Side-chain swaps in a nanobody against a DivIVA domain-containing protein

The target was a DivIVA domain-containing protein from an unclassified Crossiella.

Target sequence: MNERGLTPKDIREVEFSMSTLLRRGYDEGEVDAFLDRVEATLRGADSVTARQVDEVTFSRPPLGRRGYNVDEVDAFLDQVVVTLSAVDEATG

Starting nanobody, numbered sequentially along the chain: QVQLVESGGGLVQPGGSLRLSCAASGFTAKIRVMAWFRQAPGKEREGVSWLRISSGTTTYVDSVKDRFTISRHNANNTVYLQMNMLKPEDTAIYYCAALVSRLPPEYAGNMDYWGQGTQVTVSS

All structures were computed, and every statement about binding is a prediction drawn from a modelled interface, not a measurement.

The first variant put phenylalanine in place of Leu103 in the nanobody's CDR3, and predicted affinity improved over the starting design. Leucine had rested against the target's Arg24, Tyr26 and Arg60. The ring kept the latter two and added Gly25, Ser59 and Val70. This broader coverage apparently outweighed the loss of two backbone hydrogen bonds and a salt bridge farther along CDR3. The variant became the reference, the design on which further swaps were built and judged.

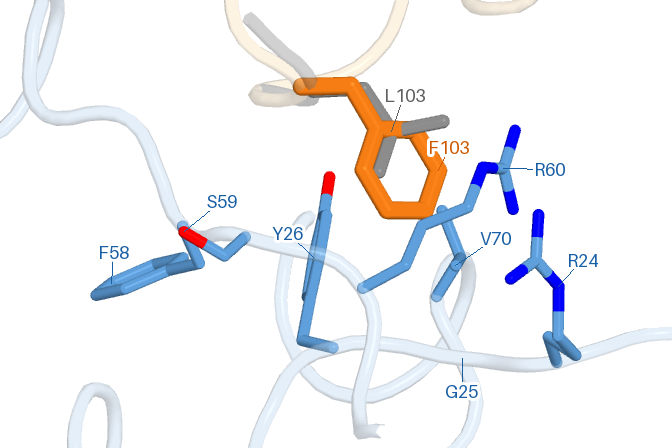
Phenylalanine in place of Leu103 near the target's Tyr26, Arg60 and Val70, with the old side chain gray, the new one orange and target residues blue. The close-ups each come from a single predicted structure, whose polar contacts are dashed; the text counts only contacts that most of the models share.

A mutant with aspartate in place of Arg32, glutamine in place of Arg52 and tyrosine in place of Phe103 was expected to bind far less avidly than the reference. Arg32, in CDR1, had formed salt bridges with the target's Asp54 and Asp78; aspartate lost both and brought a like charge to that acidic patch. Gln52 still met the target's Glu55, while Tyr103 hydrogen-bonded to the Gly25 backbone but left Ser59 and Val70. Charge reversal was a plausible cause, though it was not tested alone.

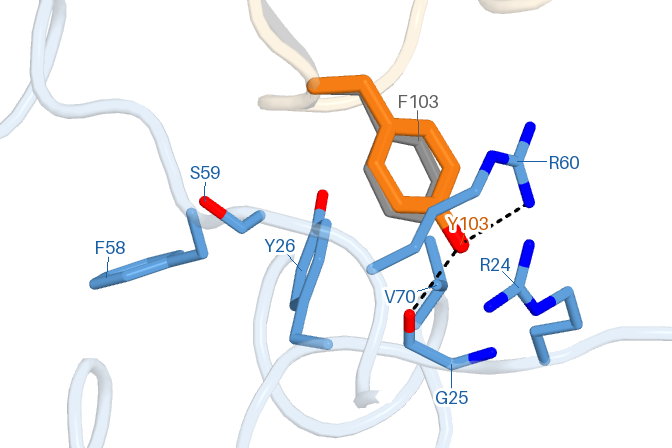
Tyrosine in place of Phe103, with the target's Gly25, Tyr26, Ser59, Arg60 and Val70.

For predicted binding, serine in place of Ala29, histidine in place of Arg52 and threonine in place of Ser101 were together beneficial. Threonine's extra methyl group may have helped, turning a glancing approach into packing against the target's Val70. His52, in CDR2, lay against the target's Glu55 as arginine had, and position 29 made no lasting contact either way. The nanobody's Thr57 gained a hydrogen bond to Glu55, while its Lys30, Arg32 and Ser54 each lost a polar contact. All three swaps entered the reference.

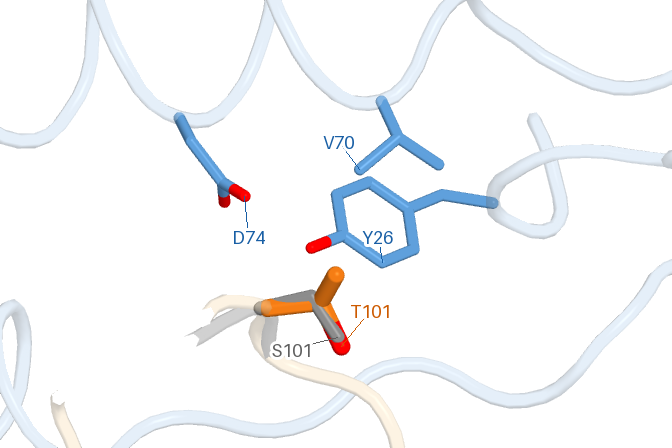
Threonine in place of Ser101, beside the target's Tyr26, Val70 and Asp74.

With tyrosine in place of the nanobody's Thr57, predicted affinity declined. The small CDR2 threonine had hydrogen-bonded to the target's helical Arg51 and Glu55, whereas tyrosine only grazed Arg51. Both residues carry a hydroxyl, but tyrosine probably held it too far out to serve the same partners.

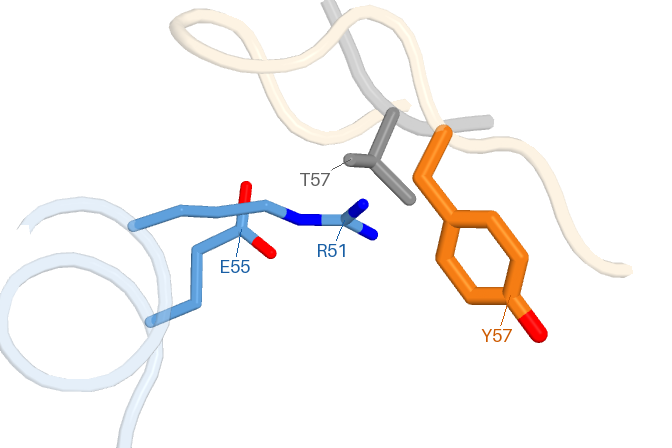
Tyrosine in place of the nanobody's Thr57, near the target's Arg51 and Glu55.

The variant carrying serine in place of Arg32 and arginine in place of Ser54 was predicted to bind much more weakly. Ser32 lost the salt bridges to the target's Asp54 and Asp78, and Arg54 found no stable partner where serine had brushed Asp54. A positive charge added in CDR2 evidently did not replace the one removed from CDR1.

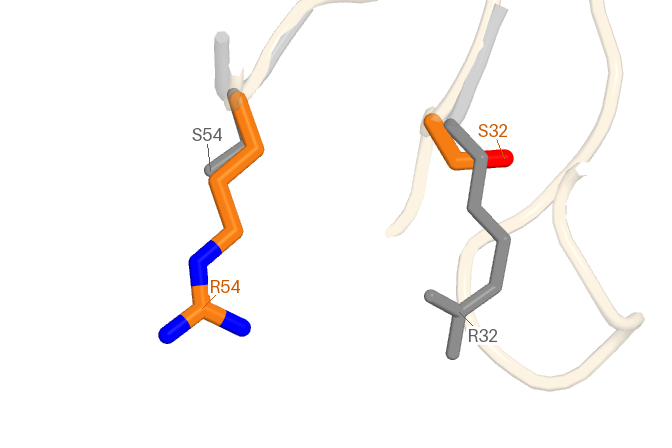
Serine in place of Arg32 and arginine in place of Ser54, with the old nanobody laid onto the new pose and no target residue close enough to be drawn.

Serine in place of Thr101, serine in place of Arg102 and tryptophan in place of Phe103 were very harmful to modelled binding. Arg102 had stretched along the target's Tyr26, Val56, Phe58 and Leu77 and formed salt bridges with Asp74 and Asp78. Serine kept the main-chain hydrogen bonds and bonded to Asp74, but lost both bridges and the packing on Val56 and Leu77. Ser101 loosened its hold on Val70, and Trp103 missed Ser59. Shortening residue 102 probably cost the most.

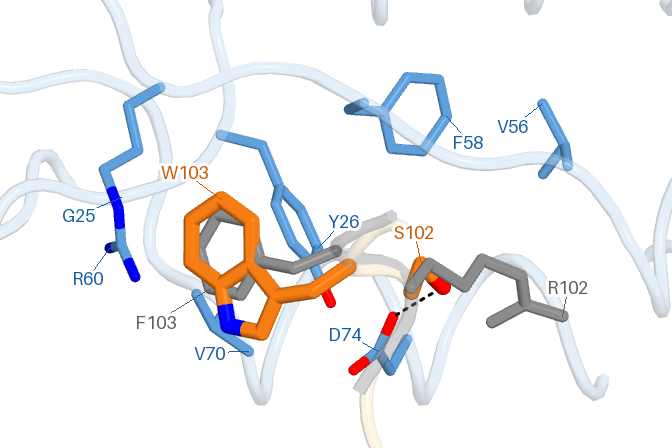
Serine in place of Arg102 and tryptophan in place of Phe103, among the target's Tyr26, Val56, Phe58, Arg60 and Asp74.

Computed affinity fell below the reference with arginine in place of His52, serine in place of Thr57 and leucine in place of Phe103. Arg52 still lay against the target's Glu55, but Ser57 lost both of threonine's hydrogen bonds, suggesting that a small hydroxyl-bearing residue was not enough. Leu103 covered only the target's Tyr26 and Arg60, in line with the earlier preference for phenylalanine.

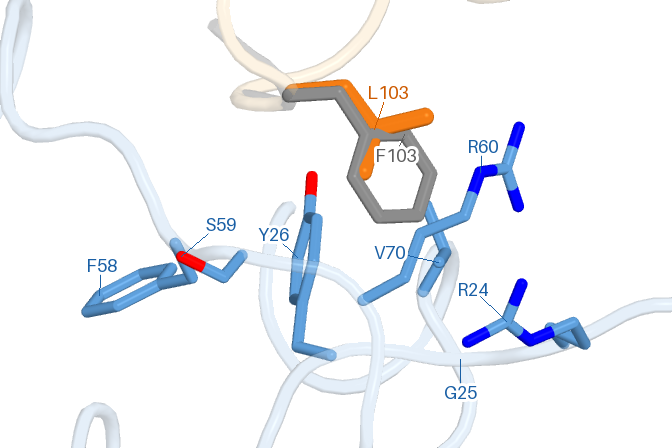
Leucine in place of Phe103, near the target's Tyr26, Ser59, Arg60 and Val70.

A mutant with tryptophan in place of Ser55 and proline in place of Ala108 was expected to bind more avidly than the reference. Ser55, in CDR2, had touched the target's Arg51 and hydrogen-bonded to Glu55. Tryptophan gave up that bond but spread across Ala50, Arg51, Asp54 and Val81, a helical surface offering nonpolar carbon to a broad ring. The nanobody's Arg32, Thr57 and Arg102 also gained packing. Position 108 had no steady contact before or after, so tryptophan was the likelier contributor, although proline may have stiffened CDR3. Both swaps were carried forward.

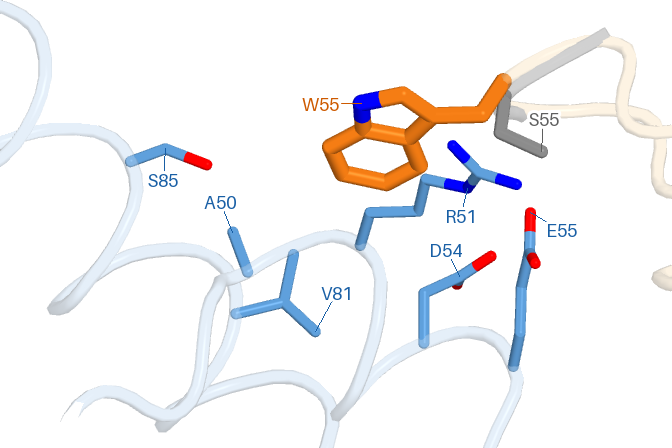
Tryptophan in place of Ser55, with the target's Ala50, Arg51, Asp54, Glu55 and Val81.

For predicted binding, methionine in place of Arg102 was harmful. It preserved the main-chain hydrogen bonds and the packing on the target's Tyr26, Phe58 and Leu77. Gone were the salt bridges to Asp74 and Asp78, a hydrogen bond to the Val53 backbone, and contact with Asp54 and Val56. This single swap suggested that the site needed arginine's charged tip as well as its long stem.

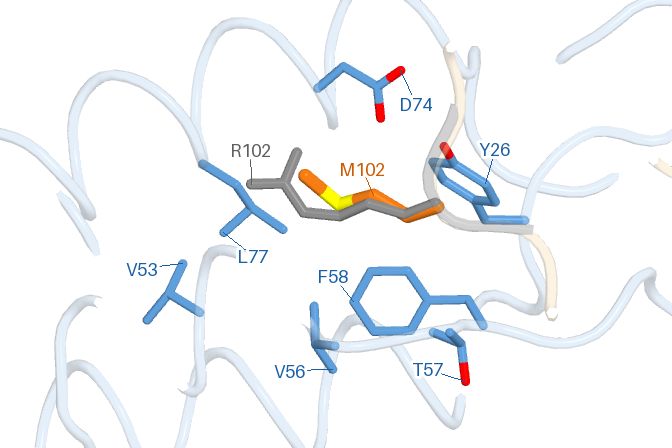
Methionine in place of Arg102, among the target's Tyr26, Val53, Phe58, Asp74 and Leu77.

Valine in place of the nanobody's Thr57, with isoleucine in place of Pro104, brought a decline in predicted affinity. Valine has threonine's shape without its hydroxyl, and it stayed against the target's Glu55 while losing the hydrogen bonds to that residue and Arg51. Pro104 had leaned on the target's own Thr57, whereas isoleucine met Phe58 and Ser59. Either the missing hydroxyl or a looser CDR3 could have been responsible.

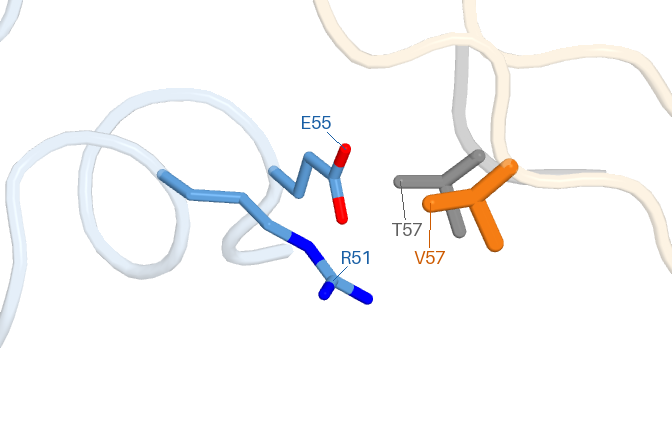
Valine in place of the nanobody's Thr57, beside the target's Arg51 and Glu55.

The variant with leucine in place of His52, serine in place of Trp55 and glycine in place of Phe103 was expected to bind far less tightly. Leu52 maintained contact with the target's Glu55, and Ser55 regained its hydrogen bond there but abandoned the patch around Ala50 and Val81. Gly103, with no side chain, merely skimmed the loops that phenylalanine had covered. Removing two large rings probably left too little surface buried.

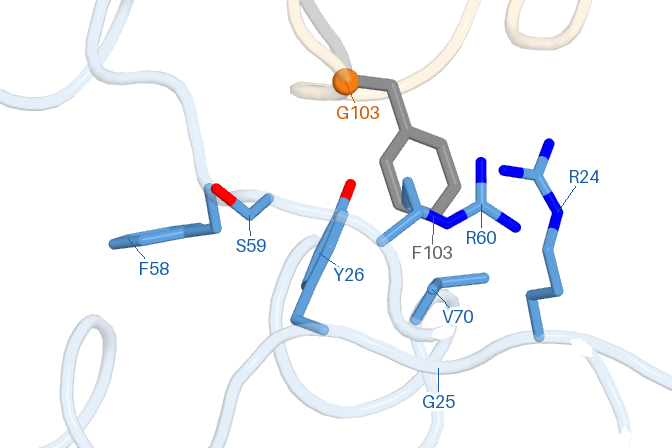
Glycine in place of Phe103, near the target's Gly25, Tyr26, Arg60 and Val70.

Tyrosine in place of His52, tyrosine in place of Thr57 and histidine in place of Arg102 were strongly detrimental to modelled binding. Tyr52 kept the contact with the target's Glu55, but Tyr57 again lost threonine's hydrogen bonds. His102 retained all of arginine's packing partners and bonded to the target's Val56 backbone, yet, being shorter and mostly neutral, formed no salt bridge with Asp74 or Asp78. Packing alone seemed unable to make up for the lost polar contacts.

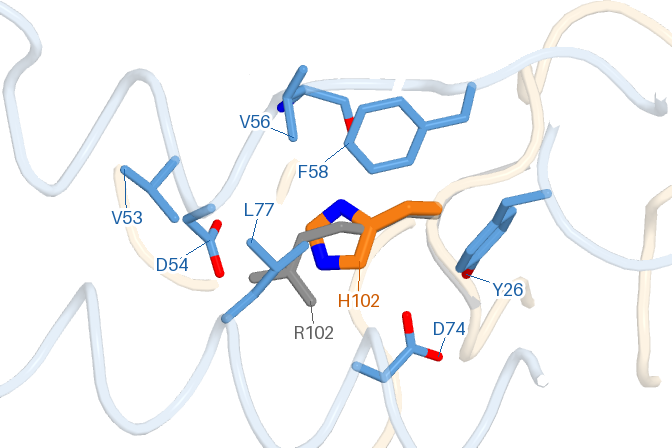
Histidine in place of Arg102, among the target's Tyr26, Val56, Phe58, Asp74 and Leu77.

Predicted affinity dropped steeply with tyrosine in place of Ser54, tyrosine in place of Thr57 and methionine in place of Arg102. The complex could not be modelled reliably, so the new contacts could not explain the result. The latter two swaps had each been unfavorable alone, and the role of Tyr54 remained unknown.

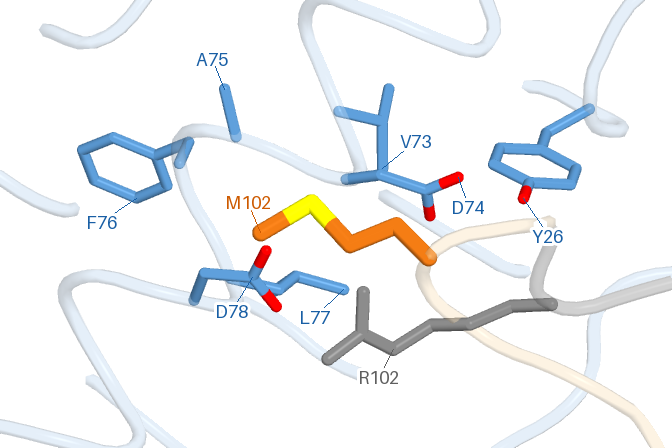
Methionine in place of Arg102, with the variant laid onto the earlier design's pose near the target's Tyr26, Asp74, Leu77 and Asp78.

A mutant bearing leucine in place of His52, threonine in place of Trp55 and leucine in place of Phe103 was predicted to bind much less avidly. Leu52 again met the target's Glu55, but Thr55 reached only Arg51, and Leu103 exchanged Gly25, Ser59 and Val70 for Arg24. The nanobody's Arg32 also lost its bridge to Asp78. These mid-sized side chains apparently could not stand in for the two rings either.

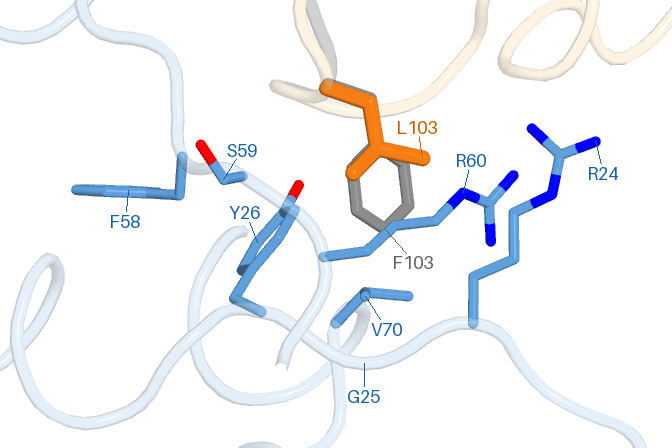
Leucine in place of Phe103, with the target's Arg24, Gly25, Tyr26, Arg60 and Val70.

For computed binding, phenylalanine in place of Arg32, serine in place of Thr101 and isoleucine in place of Pro105 were very damaging. Phe32 stayed against the target's Asp74 but could not bridge to Asp54 and Asp78, which paired with the nanobody's Lys30 instead. Ser101 lost the packing on Val70, and Ile105 lost proline's faint touch on the target's Thr57. The blame could not be assigned to any one swap.

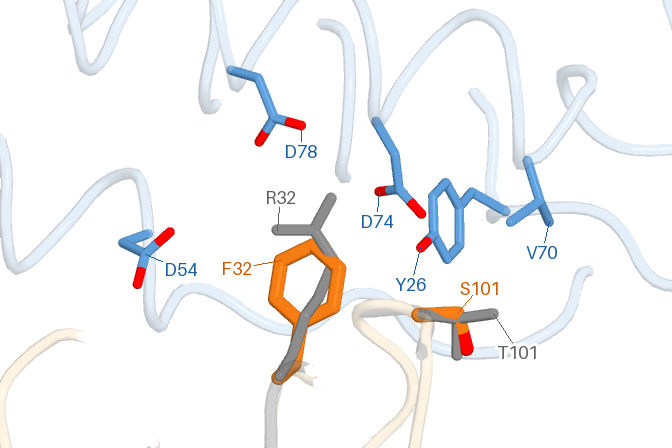
Phenylalanine in place of Arg32 and serine in place of Thr101, near the target's Asp54, Val70, Asp74 and Asp78.

With tyrosine in place of Arg32, predicted affinity showed no real departure from the reference. Tyrosine lay against the target's Asp74 and hydrogen-bonded to Asp78, while the nanobody's Lys30 took over both salt bridges. Arginine thus seemed replaceable when a polar ring and a neighboring positive charge shared its work. The reference kept Arg32.

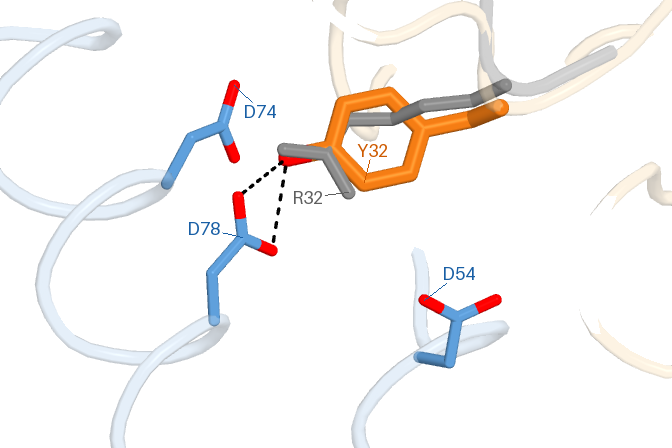
Tyrosine in place of Arg32, beside the target's Asp54, Asp74 and Asp78.

The best design overall carried Ser29, His52, Trp55, Thr101, Phe103 and Pro108. Its interface was modelled with confidence, and it was predicted to bind far better than the starting nanobody.

Final sequence: QVQLVESGGGLVQPGGSLRLSCAASGFTSKIRVMAWFRQAPGKEREGVSWLHISWGTTTYVDSVKDRFTISRHNANNTVYLQMNMLKPEDTAIYYCAALVTRFPPEYPGNMDYWGQGTQVTVSS

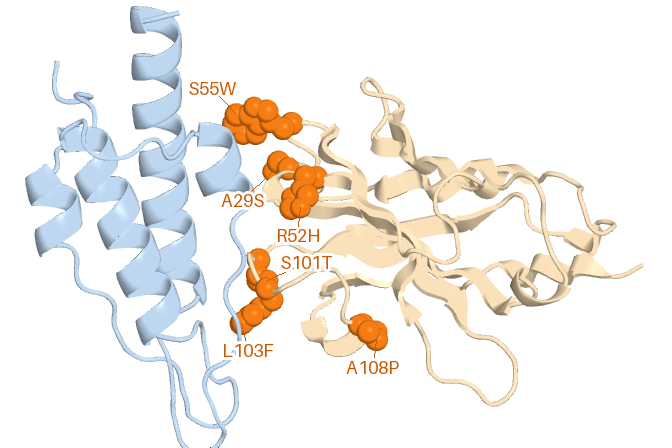
The whole final complex, with the target pale blue, the nanobody pale orange and side chains that differ from the start as orange spheres.

The predictions favored arginine at nanobody position 102, with its stem along the target's Tyr26, Phe58 and Leu77 and its charge at Asp74 and Asp78. They favored phenylalanine at 103, spanning the target's loops and Val70, and threonine at 57, hydrogen-bonded to Arg51 and Glu55. Tryptophan at 55, over Ala50 and Val81, and threonine at 101, against Val70, were also preferred, though neither was tested alone. Position 32 suited arginine, or tyrosine backed by Lys30, while every residue tried at 52 kept contact with Glu55. The predictions argued against shrinking the rings at 55 and 103, replacing the threonine at 57, removing the charge at 102, or facing the target's aspartates with another acid.